# Mutations in a minibinder against a SnoaL-like protein

The target was a bacterial SnoaL-like domain-containing protein.

Target sequence: MPDRERVLDFIACVKAGKFVEAIERFYTGDATMQENAHPPRGGRDALAKSERKVLETSRIVTREADWFLVDGDRSVVNWVFEITGPDGKTRVMNEMACQDWQGDLIHRERFYYDPASVTEAGEKP

Starting binder: MVKRDGVENKNSEAKVRAVIRSSRMNIRHLRRLVEERGDPDAREPLPLAQRAHSVARRVLAEIEAAQ

This is the structural model for those sequences.
Amino acid sequence: MPDRERVLDFIACVKAGKFVEAIERFYTGDATMQENAHPPRGGRDALAKSERKVLETSRIVTREADWFLVDGDRSVVNWVFEITGPDGKTRVMNEMACQDWQGDLIHRERFYYDPASVTEAGEKP
Amino acid sequence: MVKRDGVENKNSEAKVRAVIRSSRMNIRHLRRLVEERGDPDAREPLPLAQRAHSVARRVLAEIEAAQ
């Protein structure tokens, strides 16, 4: 079960836009991330490498992340990100991120969001 | 008394309403995964999303009652 301060430190790291640092500091070596119902992706080093690659061509800004819930070994954070990809289009991602902790490290994380809302920001009908 | 200056004390009505909208969207999506797709993993976070929504609604009601 993570200390409350540990969860707050994780949230602060992501709010500051330190996404690769968050993966490196707060996840187990075999941690997985899963988006909606897609297959999980895993391994902290692979996740960090993938995130570095995304950030080379995309700008991600954390907008609204003031609400979260901690319940035992689980936390839920409701993020709003602005993501500007290599096509120059800005997308708004409103997602619920759910973390399963092993001690003070995240072992499993799943993101829940409506894919249509991600593709509609700044998009022609 | 001094403890009232925490992060939660900075939540505005607009932020609370945004949380309500976001959590409602997430609950709808999670229910679809559970009920229509039989996704066993989505059953675990659904009560948490519902709790977050309920808490945000209570906070909004308190804000409105104080106006």
């Amino acid at each position: 079960m993570p200390d409350r301060e540990r969860v707050l430190d994780f949230i602060a790291c992501v709010k500051a836009g330190k996404f690769v640092e968050a993966i490196e500091r707060f996840y187990t070596g075999d941690a997985t991330m899963q988006e909606n119902a897609h297959p999980p992706r895993g391994g902290r080093d692979a996740l960090a490498k993938s995130e570095r690659k995304v950030l080379e061509t995309s700008r991600i800004v954390t907008r609204e992340a003031d609400w979260f819930l901690v319940d035992g070994d689980r936390s839920v954070v409701n993020w709003v990100f602005e993501i500007t990809g290599p096509d120059g289009k800005t997308r708004v991602m409103n997602e619920m991120a759910c973390q399963d902790w092993q001690g003070d490290l995240i072992h499993r994380e799943r993101f829940y969001y409506d894919p249509a809302s991600v593709t509609e920001a700044g998009e022609k009908p | 008394m001094v403890k009232r200056d925490g992060v939660e004390n900075k939540n505005s009505e607009a932020k609370v309403r945004a949380v309500i909208r976001s959590s409602r969207m997430n609950i709808r999506h999670l229910r679809r995964l559970v009920e229509e797709r039989g996704d066993p993993d989505a059953r675990e976070p659904l009560p948490l999303a519902q709790r977050a929504h309920s808490v945000a609604r209570r906070v909004l009601a308190e804000i409105e009652a104080a106006q």

All structures were computed models of target and binder together, and all binding outcomes were predictions drawn from them, not measurements.

1. The first mutant carried p.His29Val in binder helix 1, where histidine had hydrogen-bonded to target Asn36 and rested against Tyr112 and Tyr113. The variant showed far better predicted binding and became the reference. Valine gave up the hydrogen bond, kept both tyrosines and reached target Asp114, while binder Met25 met target Asn94. A compact nonpolar side chain probably fitted this aromatic patch better.

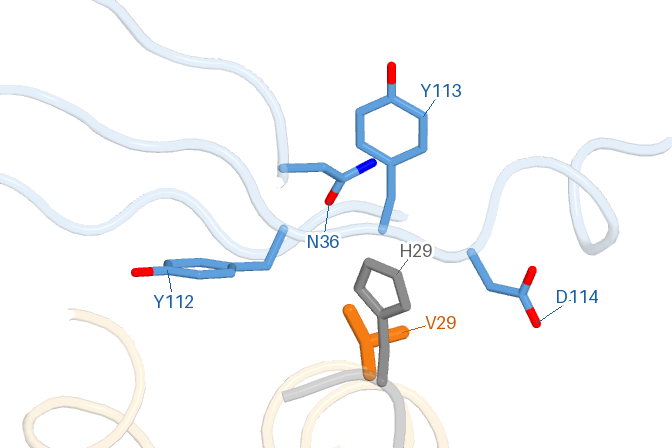
Binder p.His29Val near target Asn36, Tyr112, Tyr113 and Asp114, with the old side chain gray, the new one orange and target residues blue. Only one of the repeated predictions is pictured each time, with dashes for its possible hydrogen bonds; a bond that most other predictions lack is treated as absent in the text.

2. The mutation p.Val19Ala shortened a helix 1 residue that lay against target Asp66 and Trp67. Against the reference, it was predicted to make a poorer binder. Alanine retained only Trp67, suggesting that valine's branched side chain was needed to fill this space.

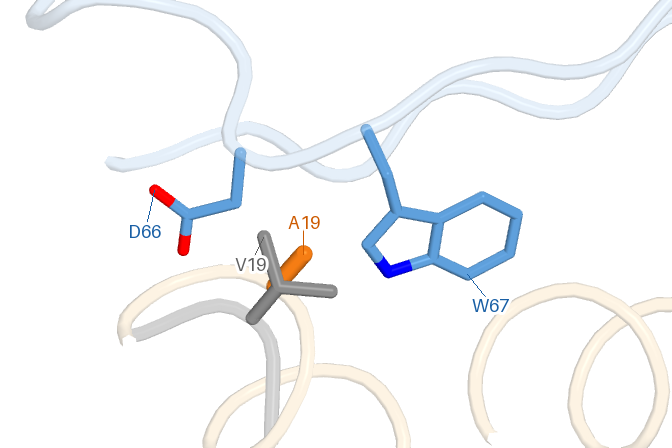
Binder p.Val19Ala beside target Asp66 and Trp67.

3. Also in helix 1, p.Asn26Leu replaced an asparagine that hydrogen-bonded to target Asn78 and touched Met96. With it in place, the modelled binder appeared to underperform the reference. Leucine contacted target Glu95 and Met96, but its side chain could not hydrogen-bond, which was the likely cost. Binder Val29 also lost target Tyr112.

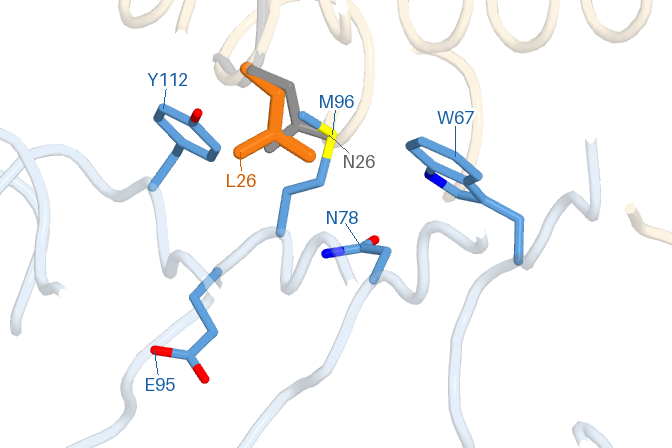
Binder p.Asn26Leu with target Asn78, Glu95 and Met96.

4. One residue away, p.Met25Asn altered the methionine that leaned on target Asn94. Its predicted effect on binding was strongly unfavorable. Asparagine made no lasting contact with the target, probably because it lacked methionine's reach and nonpolar surface.

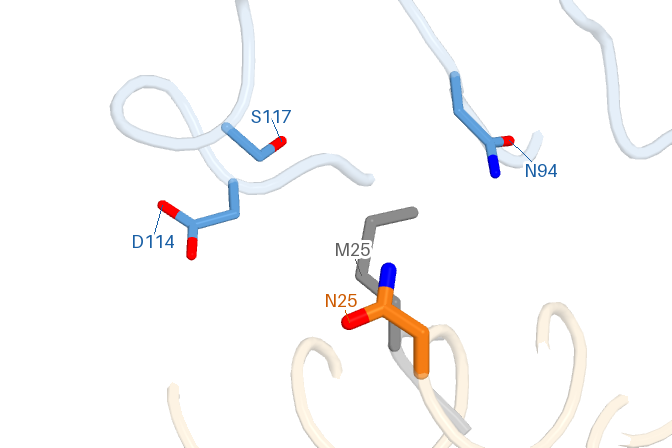
Binder p.Met25Asn with target Asn94, Asp114 and Ser117.

5. In helix 2, p.Leu48Ile changed a leucine lying among target Leu69, Asp71, Arg74 and Val76. Computed binding stayed about level, and the reference was kept. Isoleucine held on to target Val76 and traded the others for Trp67, so either branching pattern seemed to supply adequate packing.

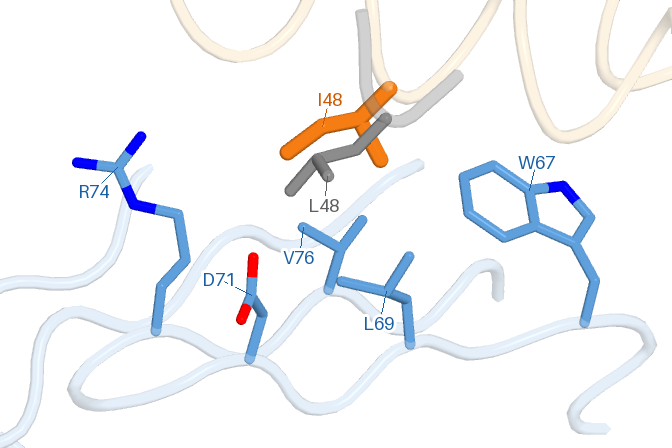
Binder p.Leu48Ile among target Trp67, Leu69, Asp71, Arg74 and Val76.

6. The mutation p.Asp41Met replaced a helix 2 aspartate that only grazed target Arg110 and Tyr112. The variant showed much poorer predicted binding. Methionine lay against target Arg110 and made a backbone hydrogen bond to Tyr112, while binder Val29 lost that tyrosine. Removing a negative charge near target Arg108 and Arg110 was the likely problem, since charges attract even without close contact.

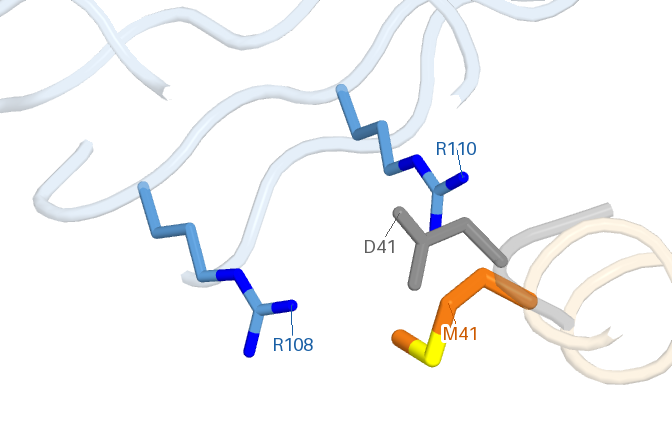
Binder p.Asp41Met near target Arg108 and Arg110, with the old binder superimposed on the new pose.

7. Further along helix 2, p.Arg51Glu reversed the charge of a residue resting on target Leu69. Against the reference, it was predicted to leave a far poorer binder. Glutamate scarcely reached that leucine, and binder Asn26 lost its hydrogen bond to target Asn78. The shorter, acidic side chain may have covered the leucine poorly, although these contacts did not fully explain so large an effect.

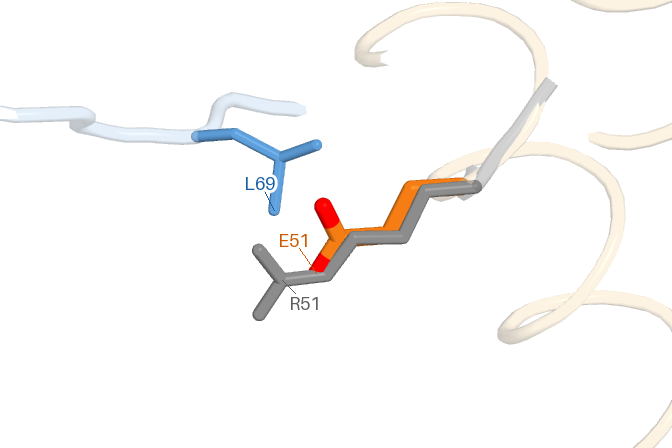
Binder p.Arg51Glu beside target Leu69.

8. In the loop between the helices, p.Asp39Glu lengthened an acid that formed a salt bridge with target Arg110. The modelled binder appeared to fall short of the reference. Glutamate kept the bridge and added target Ala37. Elsewhere, contacts formed, including a salt bridge from binder Arg32 to target Asp114, while binder Arg51 left target Leu69. These changes offered no clear explanation.

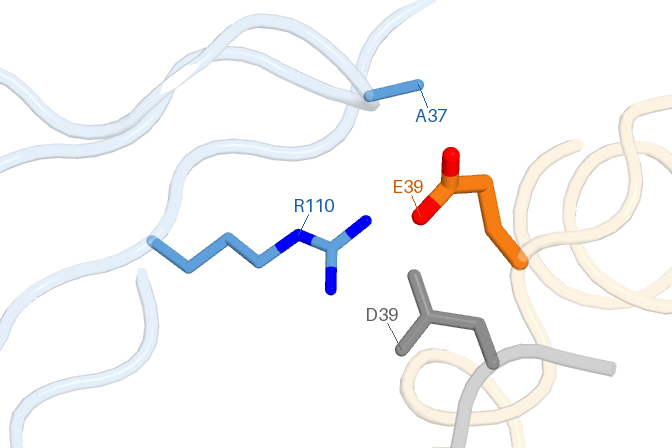
Binder p.Asp39Glu with target Ala37 and Arg110.

9. The mutation p.Pro45Gln replaced a helix 2 proline that sat against target Met96, Cys98 and Tyr112. Its predicted effect on binding was favorable, and this mutant became the reference. Glutamine kept target Cys98 and Tyr112, while binder Ala49 took up target Met96 and binder Leu48 drew away from target Arg74 and Val76. Proline strains a helix, so its removal may have let helix 2 settle more comfortably.

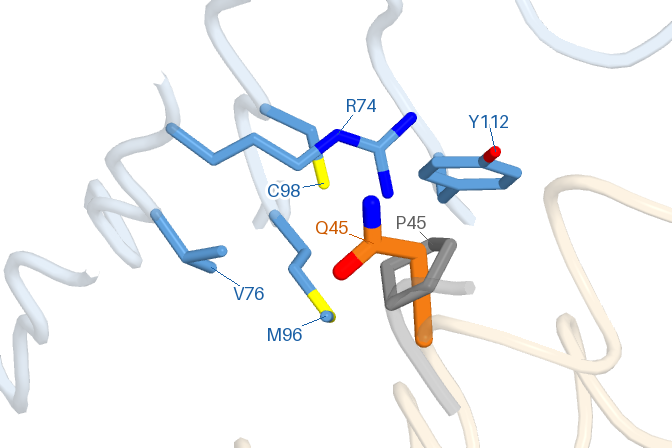
Binder p.Pro45Gln with target Arg74, Val76, Met96, Cys98 and Tyr112.

10. Next, p.Asp41Glu extended the helix 2 aspartate, which in this reference formed a salt bridge with target Arg108. Predicted binding rose, and the mutation was carried forward. Glutamate bridged both target Arg108 and Arg110. Its extra reach apparently outweighed a close approach to the like charge of target Asp100 and the loss of a bridge between binder Glu44 and target Arg74.

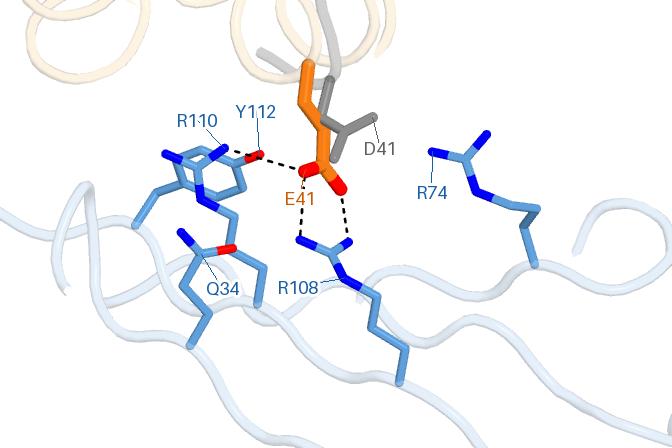
Binder p.Asp41Glu with target Arg74, Arg108 and Arg110.

11. In binder strand 2, p.Asn9Phe changed a residue with no stable target contact. The variant showed better predicted binding and became the reference. Phenylalanine settled against target Trp67, and binder Lys15 gained a salt bridge to target Asp66. Covering the tryptophan with another aromatic ring probably supplied the benefit.

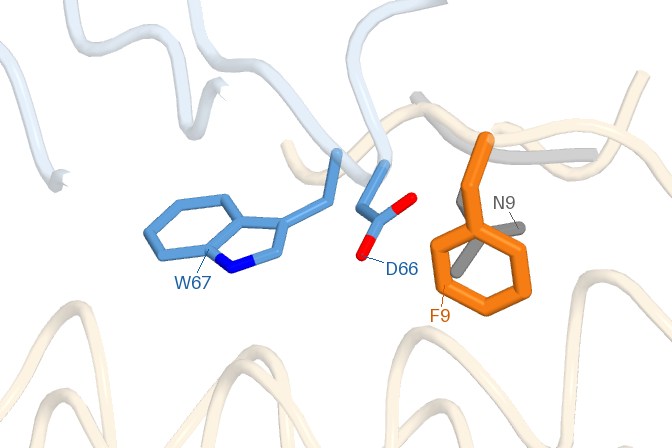
Binder p.Asn9Phe beside target Asp66 and Trp67.

12. The mutation p.Asn26Trp replaced the helix 1 asparagine, which now hydrogen-bonded to target Trp67 and Asn78 and touched Met96. Against the reference, it was predicted to give a poorer binder. Tryptophan spread across target Trp67, Val76, Met96, Cys98 and Tyr112 but made neither hydrogen bond. As with leucine here, nonpolar contact seemed a poor substitute for a small, well-placed amide.

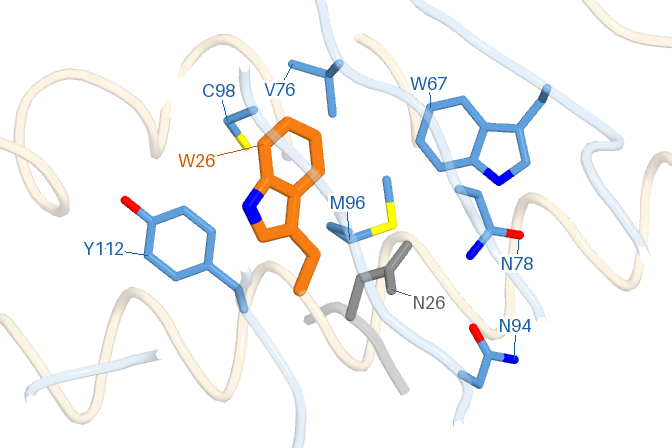
Binder p.Asn26Trp among target Trp67, Val76, Asn78, Met96, Cys98 and Tyr112.

13. In helix 2, p.Glu41Trp exchanged the glutamate that paired with target Arg108 and Arg110 near Asp100. With it in place, the modelled binder appeared to trail the reference. Tryptophan touched both arginines but could not form salt bridges. Together with the methionine mutant, this suggested that the site valued negative charge over bulk.

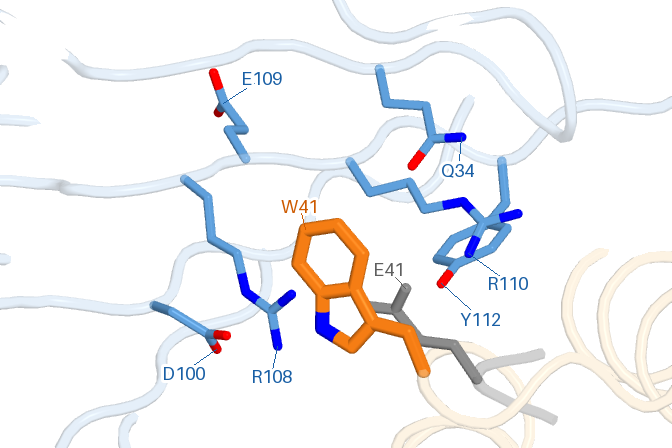
Binder p.Glu41Trp with target Asp100, Arg108 and Arg110.

14. In strand 2, p.Val7Phe enlarged a residue lying on target Trp67. Its predicted effect on binding was essentially null, so valine stayed. Phenylalanine reached target Leu69 as well, but binder Lys10 lost its packing against target Glu64, and binder Lys15 its bridge to target Asp66. Gains and losses may have cancelled.

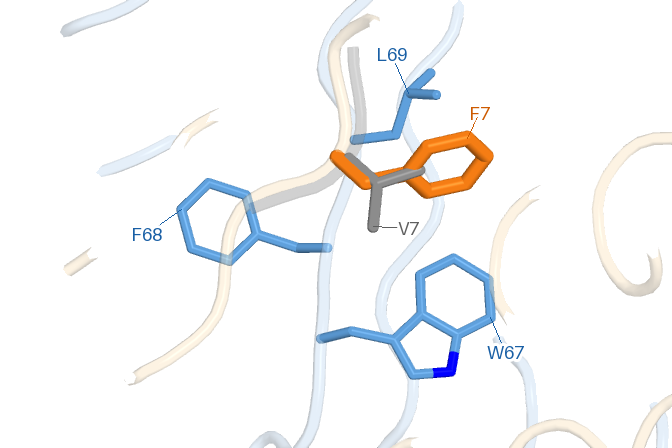
Binder p.Val7Phe beside target Trp67, Phe68 and Leu69.

15. The mutation p.Lys15Ser removed the helix 1 lysine that paired with target Asp66. Computed binding stayed roughly level, and the reference was unchanged. Serine made no persistent target contact, so the salt bridge probably contributed little, as is common for ion pairs exposed to water.

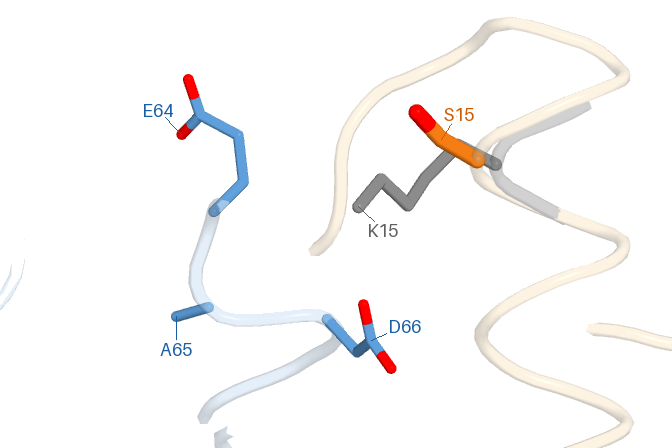
Binder p.Lys15Ser with target Glu64, Ala65 and Asp66.

16. Late in helix 1, p.Arg37Leu replaced an arginine that rested on target Ala37. The variant showed about the same predicted binding and was not retained. Leucine only brushed the alanine, suggesting that this contact was dispensable.

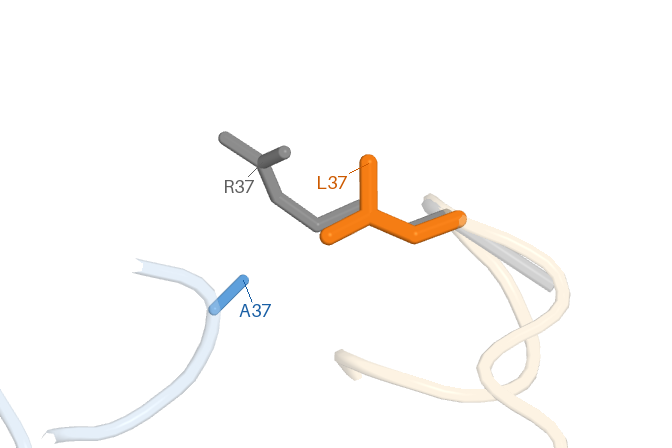
Binder p.Arg37Leu beside target Ala37.

17. The mutation p.Val19Arg put a long, charged side chain where the helix 1 valine met target Asp66 and Trp67. Against the reference, it was predicted to make a far poorer binder. Arginine kept both contacts and hydrogen-bonded to the backbone of target Asp66, but binder Met1 lost target Phe68 and binder Lys10 lost target Glu64. Its bulk may have displaced the binder's N-terminal segment, whereas alanine had seemed too small.

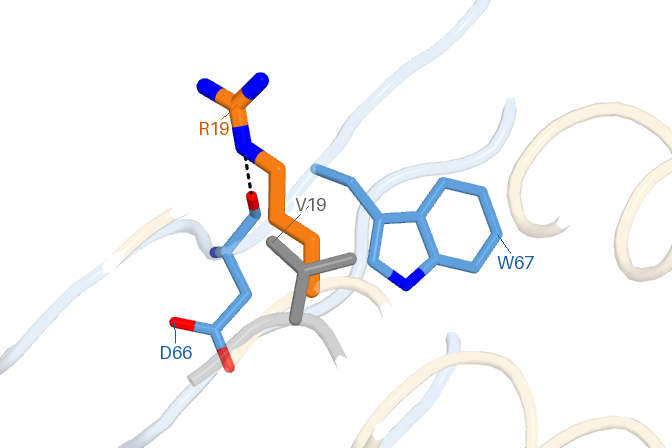
Binder p.Val19Arg beside target Asp66 and Trp67.

The best design was mutant 11, which combined p.His29Val, p.Pro45Gln, p.Asp41Glu and p.Asn9Phe. It was predicted to bind far better than the starting binder, and its interface was modelled with confidence.

Final binder: MVKRDGVEFKNSEAKVRAVIRSSRMNIRVLRRLVEERGDPEAREQLPLAQRAHSVARRVLAEIEAAQ

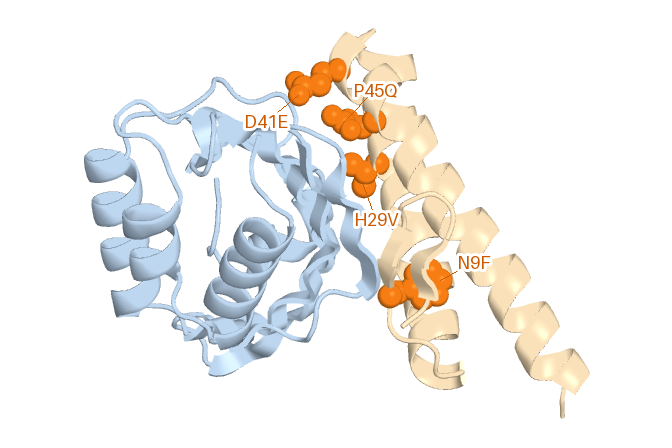
The final complex, with the target pale blue, the binder pale orange and the side chains that differ from the start as orange spheres.

Overall, the predictions favored nonpolar cover for the target's aromatic patches: a compact valine at binder position 29 against target Tyr112 and Tyr113, and an aromatic ring at position 9 with valine at 19 against target Trp67. They also favored binder Met25 reaching target Asn94, the small amide of binder Asn26 bonding to target Trp67 and Asn78, and glutamine over proline at position 45. Target Arg108 and Arg110 were best served by acids of particular lengths, aspartate at binder position 39 and glutamate at 41. Binder Glu8 paired its backbone with target Phe68, and binder Leu30 and Leu33 covered target Tyr112, though none of these was varied.

Binder positions 7, 15, 37 and 48 tolerated the substitutions tried. The predictions argued against shrinking position 19 or placing arginine there, a short polar residue at 25, hydrophobic replacements at 26, loss of the charge at 41 and an acid at 51. Added contact did not improve predicted binding when it cost the hydrogen bonds at position 26 or the negative charge at 41.